# Designing a minibinder for a Streptomyces zinc finger protein

Target, a Streptomyces zinc finger protein or one domain of it: MTEIVVYELDRPAAAPGGTQRRVRRVHVAPAAPGSHTVAGPRTLCGKDTFAMETTGLRPSEHPGEPWYPTEHASVACPDCDAVMEV

Starting binder, 91 residues: NKKKEKEIRRKLRLIIIHLKSYLEYFKYLEEKGLVKNAPEYKKKLEKKKKEMERVMKEPGLSDEEKLRKAMKVMEEVEEIWDEILEDIKKN

Co-folded model of the target and the binder:
Amino acid sequence: MTEIVVYELDRPAAAPGGTQRRVRRVHVAPAAPGSHTVAGPRTLCGKDTFAMETTGLRPSEHPGEPWYPTEHASVACPDCDAVMEV
Amino acid sequence: NKKKEKEIRRKLRLIIIHLKSYLEYFKYLEEKGLVKNAPEYKKKLEKKKKEMERVMKEPGLSDEEKLRKAMKVMEEVEEIWDEILEDIKKN
Repeated sequence: MTEIVVYELDRPAAAPGGTQRRVRRVHVAPAAPGSHTVAGPRTLCGKDTFAMETTGLRPSEHPGEPWYPTEHASVACPDCDAVMEV
Repeated sequence: NKKKEKEIRRKLRLIIIHLKSYLEYFKYLEEKGLVKNAPEYKKKLEKKKKEMERVMKEPGLSDEEKLRKAMKVMEEVEEIWDEILEDIKKN
């Protein structure tokens, strides 16, 4: 069993030439049953992962580090953090 | 000591959440008619849920012993899940 970091993205305004999507919130979810790379349907805080971006980050592979990327520390989900916190 | 205890308690919380995820996803697959022999697998998964409940409630276990037992139950859940996935692929 493993967890996967997922990004809740904002919706960019429609713009000519391309779209940038910002990370609105960082969550973590159980991997889907039978997978190590696909996010399960719900984050640890209970939110639907359908529209979220699955990252390649599995917190169990980085012991002693925060579960979230440090560049996104300001948007780490506090409810997910409460489950992951030691 | 306290740091190690907190790590074990976090892992136990995650195990409970993972088990719920397996059970929820099985219910979804059952409702969609995607699982052959669904009653047999449901019975096996419910047995593991009850085993996990007993592990979590067993008096006199250290946190480390509780974690070891809980991890073994989860291994068995994962084995049942592999069988479910193989049965789905055969269709």

The site is mostly loops, spanning the target's N-terminal Met1 to Glu3, Pro30 to Gly34, Gly40 to Leu44, and C-terminal Ala82 to Val86. The binder meets it with helices 1 and 3. All structures and binding effects here are computed predictions, not measurements.

Each candidate is made from, and compared with, the template: the best design so far.

## Along the helix 1 face

Does I15V+H18N+M74F hurt predicted binding? Binder Ile15 rests on target Met1, while His18 contacts target Met1, Thr2 and Pro30 and hydrogen-bonds to Glu3. Binder Met74 has no stable partner.

Result: Yes, severely, leaving no reliable pose. Losing the well-connected histidine ring is a plausible cause, though the substitutions are not separated.

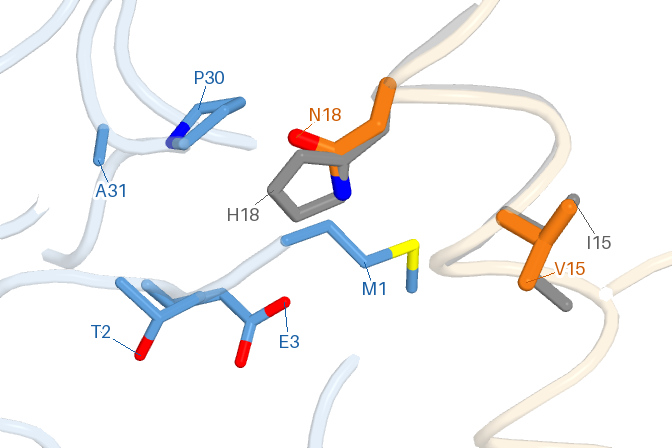
H18N and I15V overlaid on the template's pose near target Met1, Glu3 and Pro30, with old side chains gray, new ones orange and target residues blue. The close-ups each come from a single predicted structure, whose polar contacts are dashed; the description keeps to bonds found in a majority of the models.

True or false: E24A would cost the binder some predicted binding. Binder Glu24 forms a salt bridge with target Arg42.

Result: False; modelled binding is retained, and the template stays. Ala24 makes no lasting contact and binder Leu14 leaves target Leu44. The salt bridge seems dispensable, perhaps because water competes for both charges.

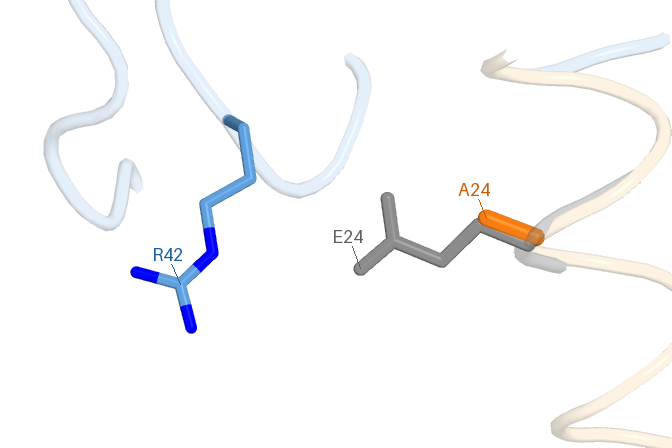
E24A beside target Arg42.

Could R10Y+Y22W+E24Q boost predicted affinity? Binder Arg10 lies against target Met84 and Val86, hydrogen-bonding to the Met84 backbone. Binder Tyr22 meets target Pro33, and Glu24 pairs with target Arg42.

Result: No, it likely stays level, and the template is kept. Trp22 adds target Met1 and a hydrogen bond to the Ala31 backbone. However, Tyr10 keeps only packing, Gln24 just grazes target Pro41, and binder Leu14 loses its contacts. Gains and losses may cancel.

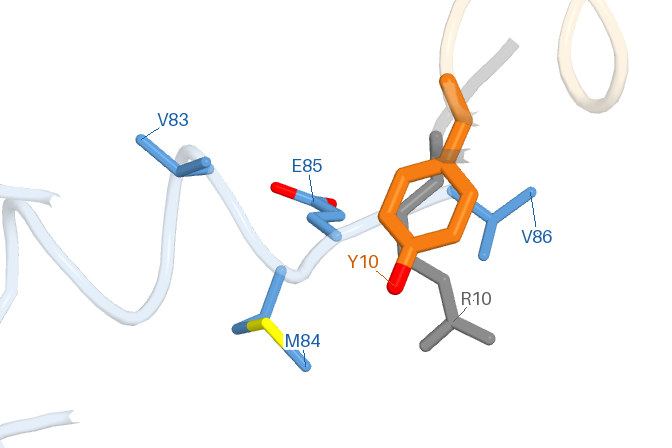
R10Y beside target Val83 to Val86.

Is predicted binding enhanced by K6R+S21N+W81F? Binder Lys6 touches target Val86, Ser21 skims target Pro33 and Pro41, and Trp81 rests on Pro33.

Result: Yes, enhanced, and this becomes the template. Arg6 and Phe81 keep their predecessors' partners, while Asn21 reaches target Pro30. Its longer side chain may fill the space better, but credit belongs to the trio.

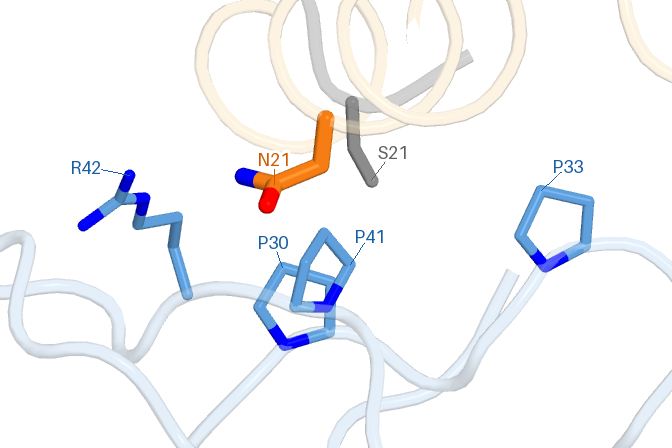
S21N among target Pro30, Pro33, Pro41 and Arg42.

## Around the target's two termini

Does E78G favour predicted binding or disfavour it? Binder Glu78, in helix 3, only brushes target Met1 in this template.

Result: It strongly disfavours it, and no dependable pose emerges. So faint a contact hardly explains this; flexible glycine may destabilize the helix.

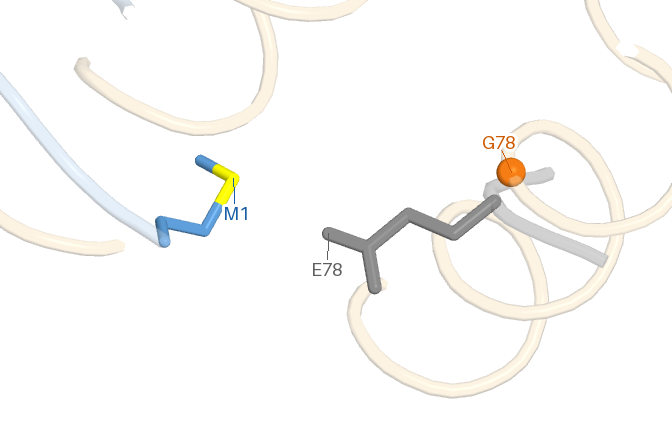
E78G near target Met1.

Does L14H+H18T+N21E hurt modelled binding? Binder Leu14 lies against target Glu3 and Leu44, His18 spans target Met1 to Glu3 and Pro30, and Asn21 also touches Pro30.

Result: Yes, badly, with no credible pose. Polar histidine beside target Leu44, a missing ring at binder position 18 and a new charge at 21 could each contribute.

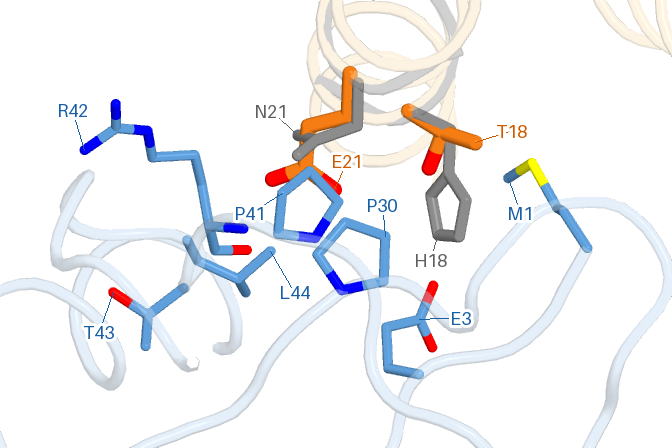
N21E and H18T overlaid on the template's pose near target Glu3, Pro30 and Arg42.

True or false: R13Y+L14F+H18F would cost predicted binding. Binder Arg13 hydrogen-bonds to the backbone of target Val83 and Glu85. Binder Leu14 meets target Glu3 and Leu44, and His18 hydrogen-bonds to Glu3.

Result: True; much is lost in the prediction, including any trustworthy pose. Three aromatics may crowd the interface, and phenylalanine cannot replace histidine's hydrogen bond.

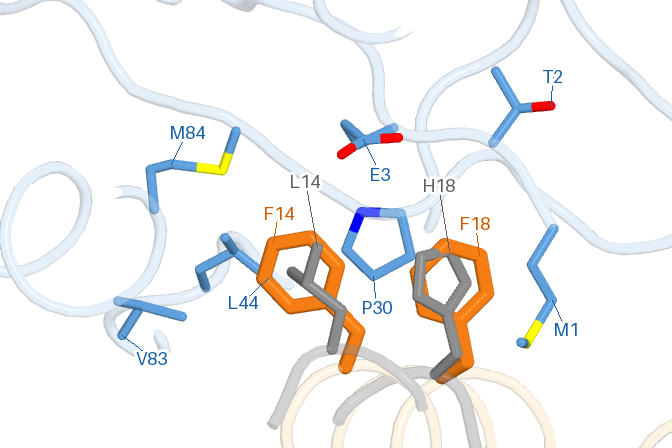
H18F and L14F near target Met1, Glu3, Leu44 and Met84.

Could R13P boost predicted affinity? It replaces only the binder arginine that grips the backbone of target Val83 and Glu85.

Result: No, it likely reduces it sharply. Pro13 holds no stable contact, and binder Arg6 loses target Val86. Proline donates no hydrogen bonds and probably also distorts helix 1.

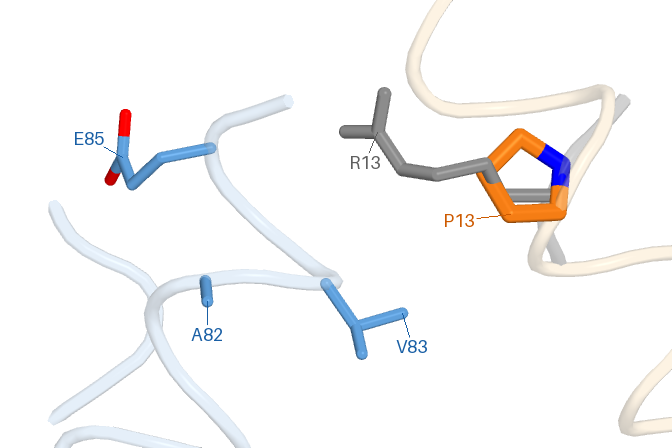
R13P beside target Ala82, Val83 and Glu85.

Is modelled binding enhanced by R10W+M74W+F81L? Binder Arg10 engages target Met84 and Val86, Met74 grazes target Met1, and Phe81 rests on target Pro33.

Result: No, greatly diminished, without a reliable pose. Two tryptophans may be hard to accommodate, and leucine lacks a flat ring to set against proline.

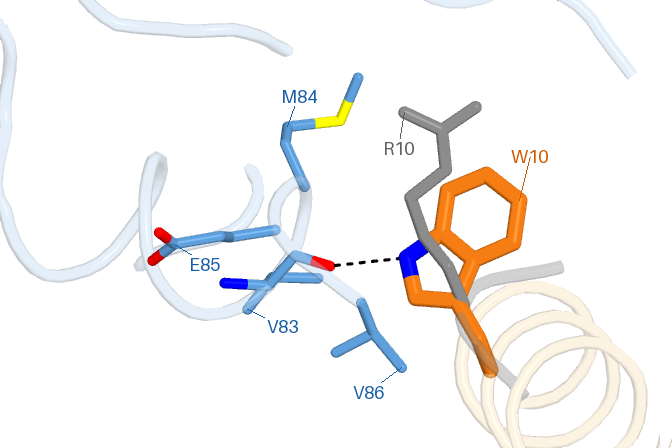
R10W beside target Val83 to Val86.

## The proline loops and their flanks

Does R10Y+E24R+L85K favour predicted binding or disfavour it? Binder Arg10 holds target Met84 and Val86. Binder Glu24 touches target Pro41 and pairs with Arg42, while Leu85 skims target Pro33 and Gly34.

Result: It disfavours it heavily, and no convincing pose remains. Tyr10 appeared earlier in a level candidate, so suspicion falls on the new positive charges: Arg24 may repel target Arg42, and Lys85 may suit nonpolar Pro33 poorly.

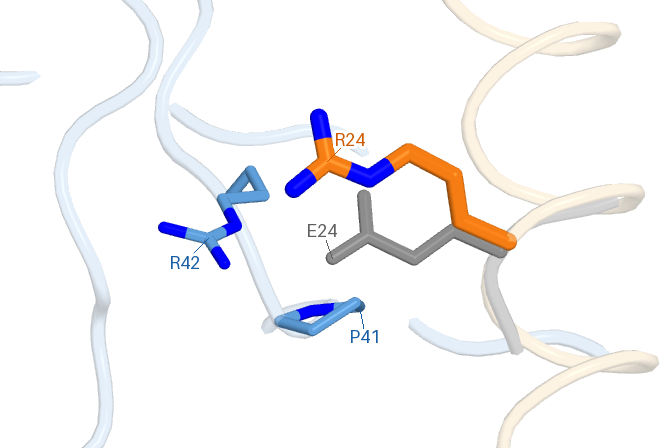
E24R overlaid on the template's pose beside target Pro41 and Arg42.

Does L85F hurt predicted binding? Binder Leu85 makes only glancing contact with target Pro33 and Gly34.

Result: No, it helps, and becomes the template. Phe85 settles against target Pro33, probably because aromatic faces pack well on proline rings. Binder Asn21 also gains target Pro41 and a hydrogen bond to the Arg42 backbone, and Tyr25 gains target Ala32.

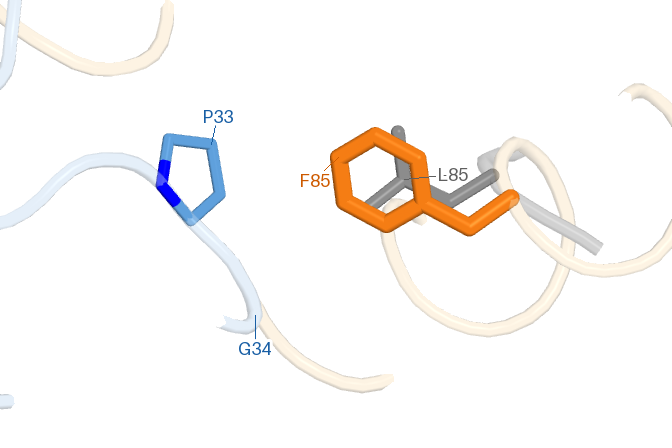
L85F beside target Pro33 and Gly34.

True or false: R10Q+E24P+Y25Q would cost modelled binding. Binder Arg10 holds target Met84 and Val86, Glu24 meets target Pro41 and Arg42, and Tyr25 covers target Ala32, Pro33 and Pro41.

Result: True, the predicted loss is large. Gln10 scarcely reaches the target, Pro24 has no stable partner, and Gln25 keeps only target Pro33. Binder Glu78 gains target Met1, but Arg13 loses its bond to target Glu85. Thinner packing and another proline within helix 1 are likely causes.

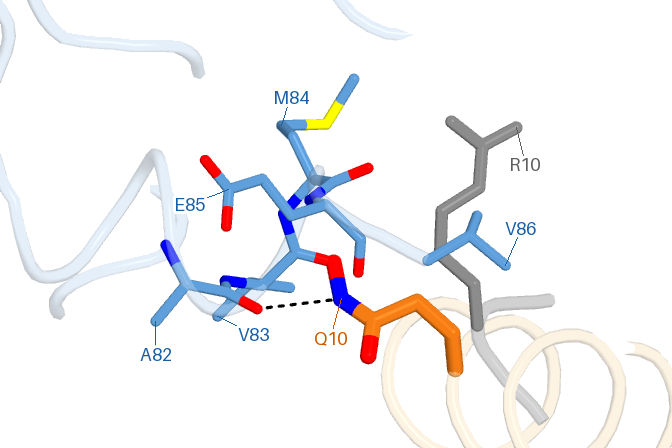
R10Q beside target Ala82 to Val86.

Could I15V+E24L+R54A boost predicted affinity? Binder Ile15 touches target Met1, and Glu24 contacts target Pro41 and forms the Arg42 salt bridge. Binder Arg54, in helix 2, has no regular partner.

Result: Yes, it likely does, and this is the new template. Val15 keeps target Met1, and Leu24 packs against target Pro41 and Arg42. Binder Arg13 and Leu14 gain packing on target Val83, and Tyr28 reaches Pro41. Leucine may suit proline and arginine's hydrocarbon stem, though no substitution is isolated.

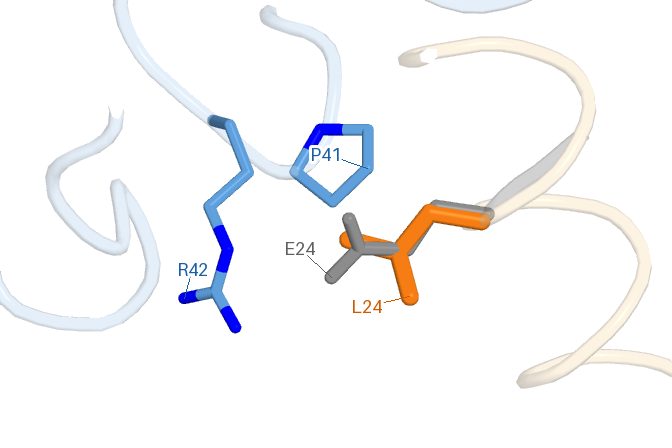
E24L beside target Pro41 and Arg42.

Is predicted binding enhanced by V15T+Y22W+Y25M? Binder Val15 touches target Met1, Tyr22 meets target Pro33, and Tyr25 covers target Ala32, Pro33 and Pro41.

Result: No, diminished. Thr15 and Met25 keep the same partners, and Trp22 again adds target Met1 and the Ala31 backbone bond, but binder Arg13 loses both hydrogen bonds. Polar threonine or ringless methionine may suit these nonpolar partners less well.

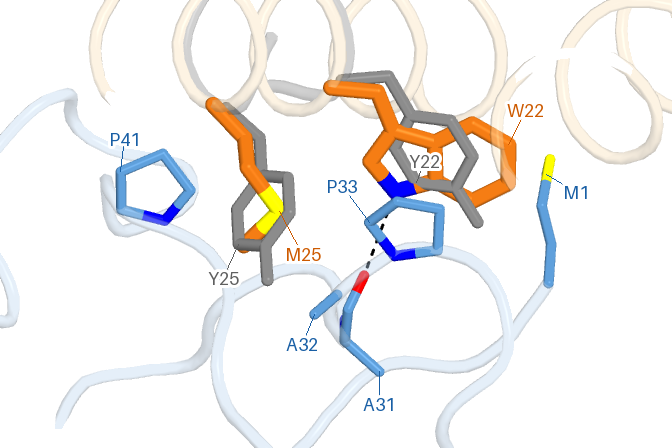
Y25M and Y22W near target Met1, Ala31, Pro33 and Pro41.

## From target Val86 across to Pro33

Does E7L favour modelled binding or disfavour it? Binder Glu7 lies against target Val86.

Result: Neither, it seems, so the template stands. Leu7 touches the same valine, suggesting that extra hydrophobicity adds little here.

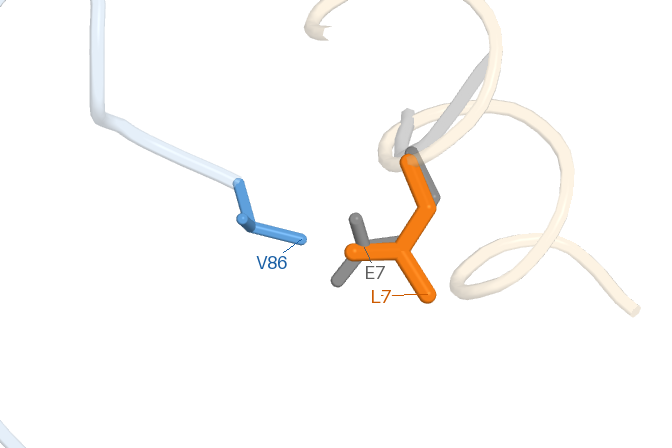
E7L beside target Val86.

Does Y22H hurt predicted binding? Binder Tyr22 rests on target Pro33.

Result: No, it is essentially unchanged, and the template stays. His22 still meets Pro33, so a smaller ring apparently suffices. Binder Glu78 gains a hydrogen bond to the target Gly34 backbone, while Arg10 and Arg13 lose theirs, so those arginine bonds may not be decisive alone.

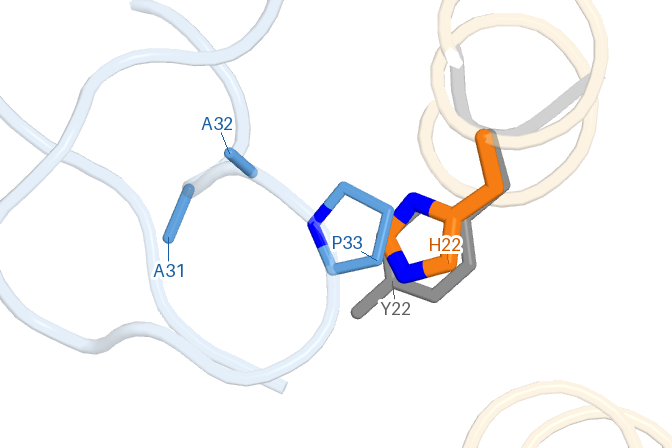
Y22H beside target Ala31, Ala32 and Pro33.

True or false: N21Y+Y25I+E78D would cost predicted binding. Binder Asn21 nestles among target Pro30, Pro41 and Arg42, bonding to the Arg42 backbone. Binder Tyr25 covers target Ala32, Pro33 and Pro41, and Glu78 grazes target Met1 and Gly34.

Result: True, the modelled loss is severe, with no dependable pose. Tyrosine may overfill the asparagine's niche, isoleucine lacks a ring, and aspartate supports helices less well than glutamate.

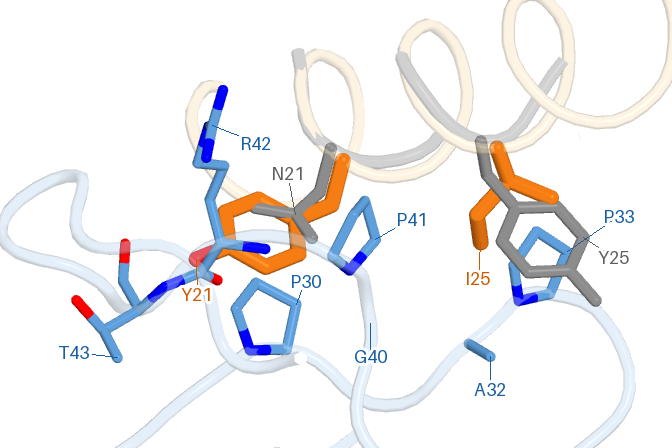
N21Y and Y25I overlaid on the template's pose near target Pro30, Pro33, Pro41 and Arg42.

## What the target wants

The best design carries K6R+I15V+S21N+E24L+R54A+W81F+L85F. It is predicted to bind far better than the start, with a confidently modelled interface.

Its sequence: NKKKEREIRRKLRLVIIHLKNYLLYFKYLEEKGLVKNAPEYKKKLEKKKKEMEAVMKEPGLSDEEKLRKAMKVMEEVEEIFDEIFEDIKKN

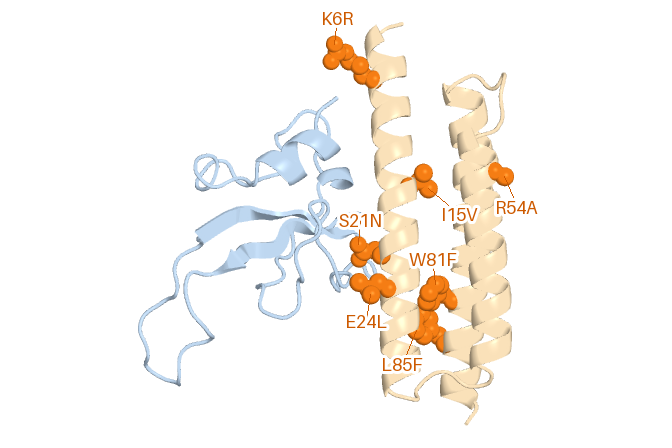
The final complex, with the target pale blue, the binder pale orange and side chains that differ from the start as orange spheres.

The predictions favor rings around target Pro33: binder Phe85, the only gain traced to one substitution, joins Phe81, Tyr25 and either tyrosine or histidine at 22. Beside target Pro41 and Arg42, they favor compact, polar Asn21 and nonpolar Leu24, with no need for a salt bridge.

In the centre, the favored design keeps binder His18 against the target's N-terminus, Val15 on target Met1, and Leu14 and Ile17 on target Leu44 and Val83. Binder Arg6, Arg10 and Arg13 offer hydrogen bonds to the target's C-terminal backbone, while position 7 accepts glutamate or leucine.

The predictions argue against proline at binder position 13 and glycine at 78, both probably helix breakers. On the weaker evidence of combined substitutions, they also discourage replacing Leu14, His18 or Tyr25, placing a bulky or charged residue at 21, proline at 24, or positive charge at 24 or 85.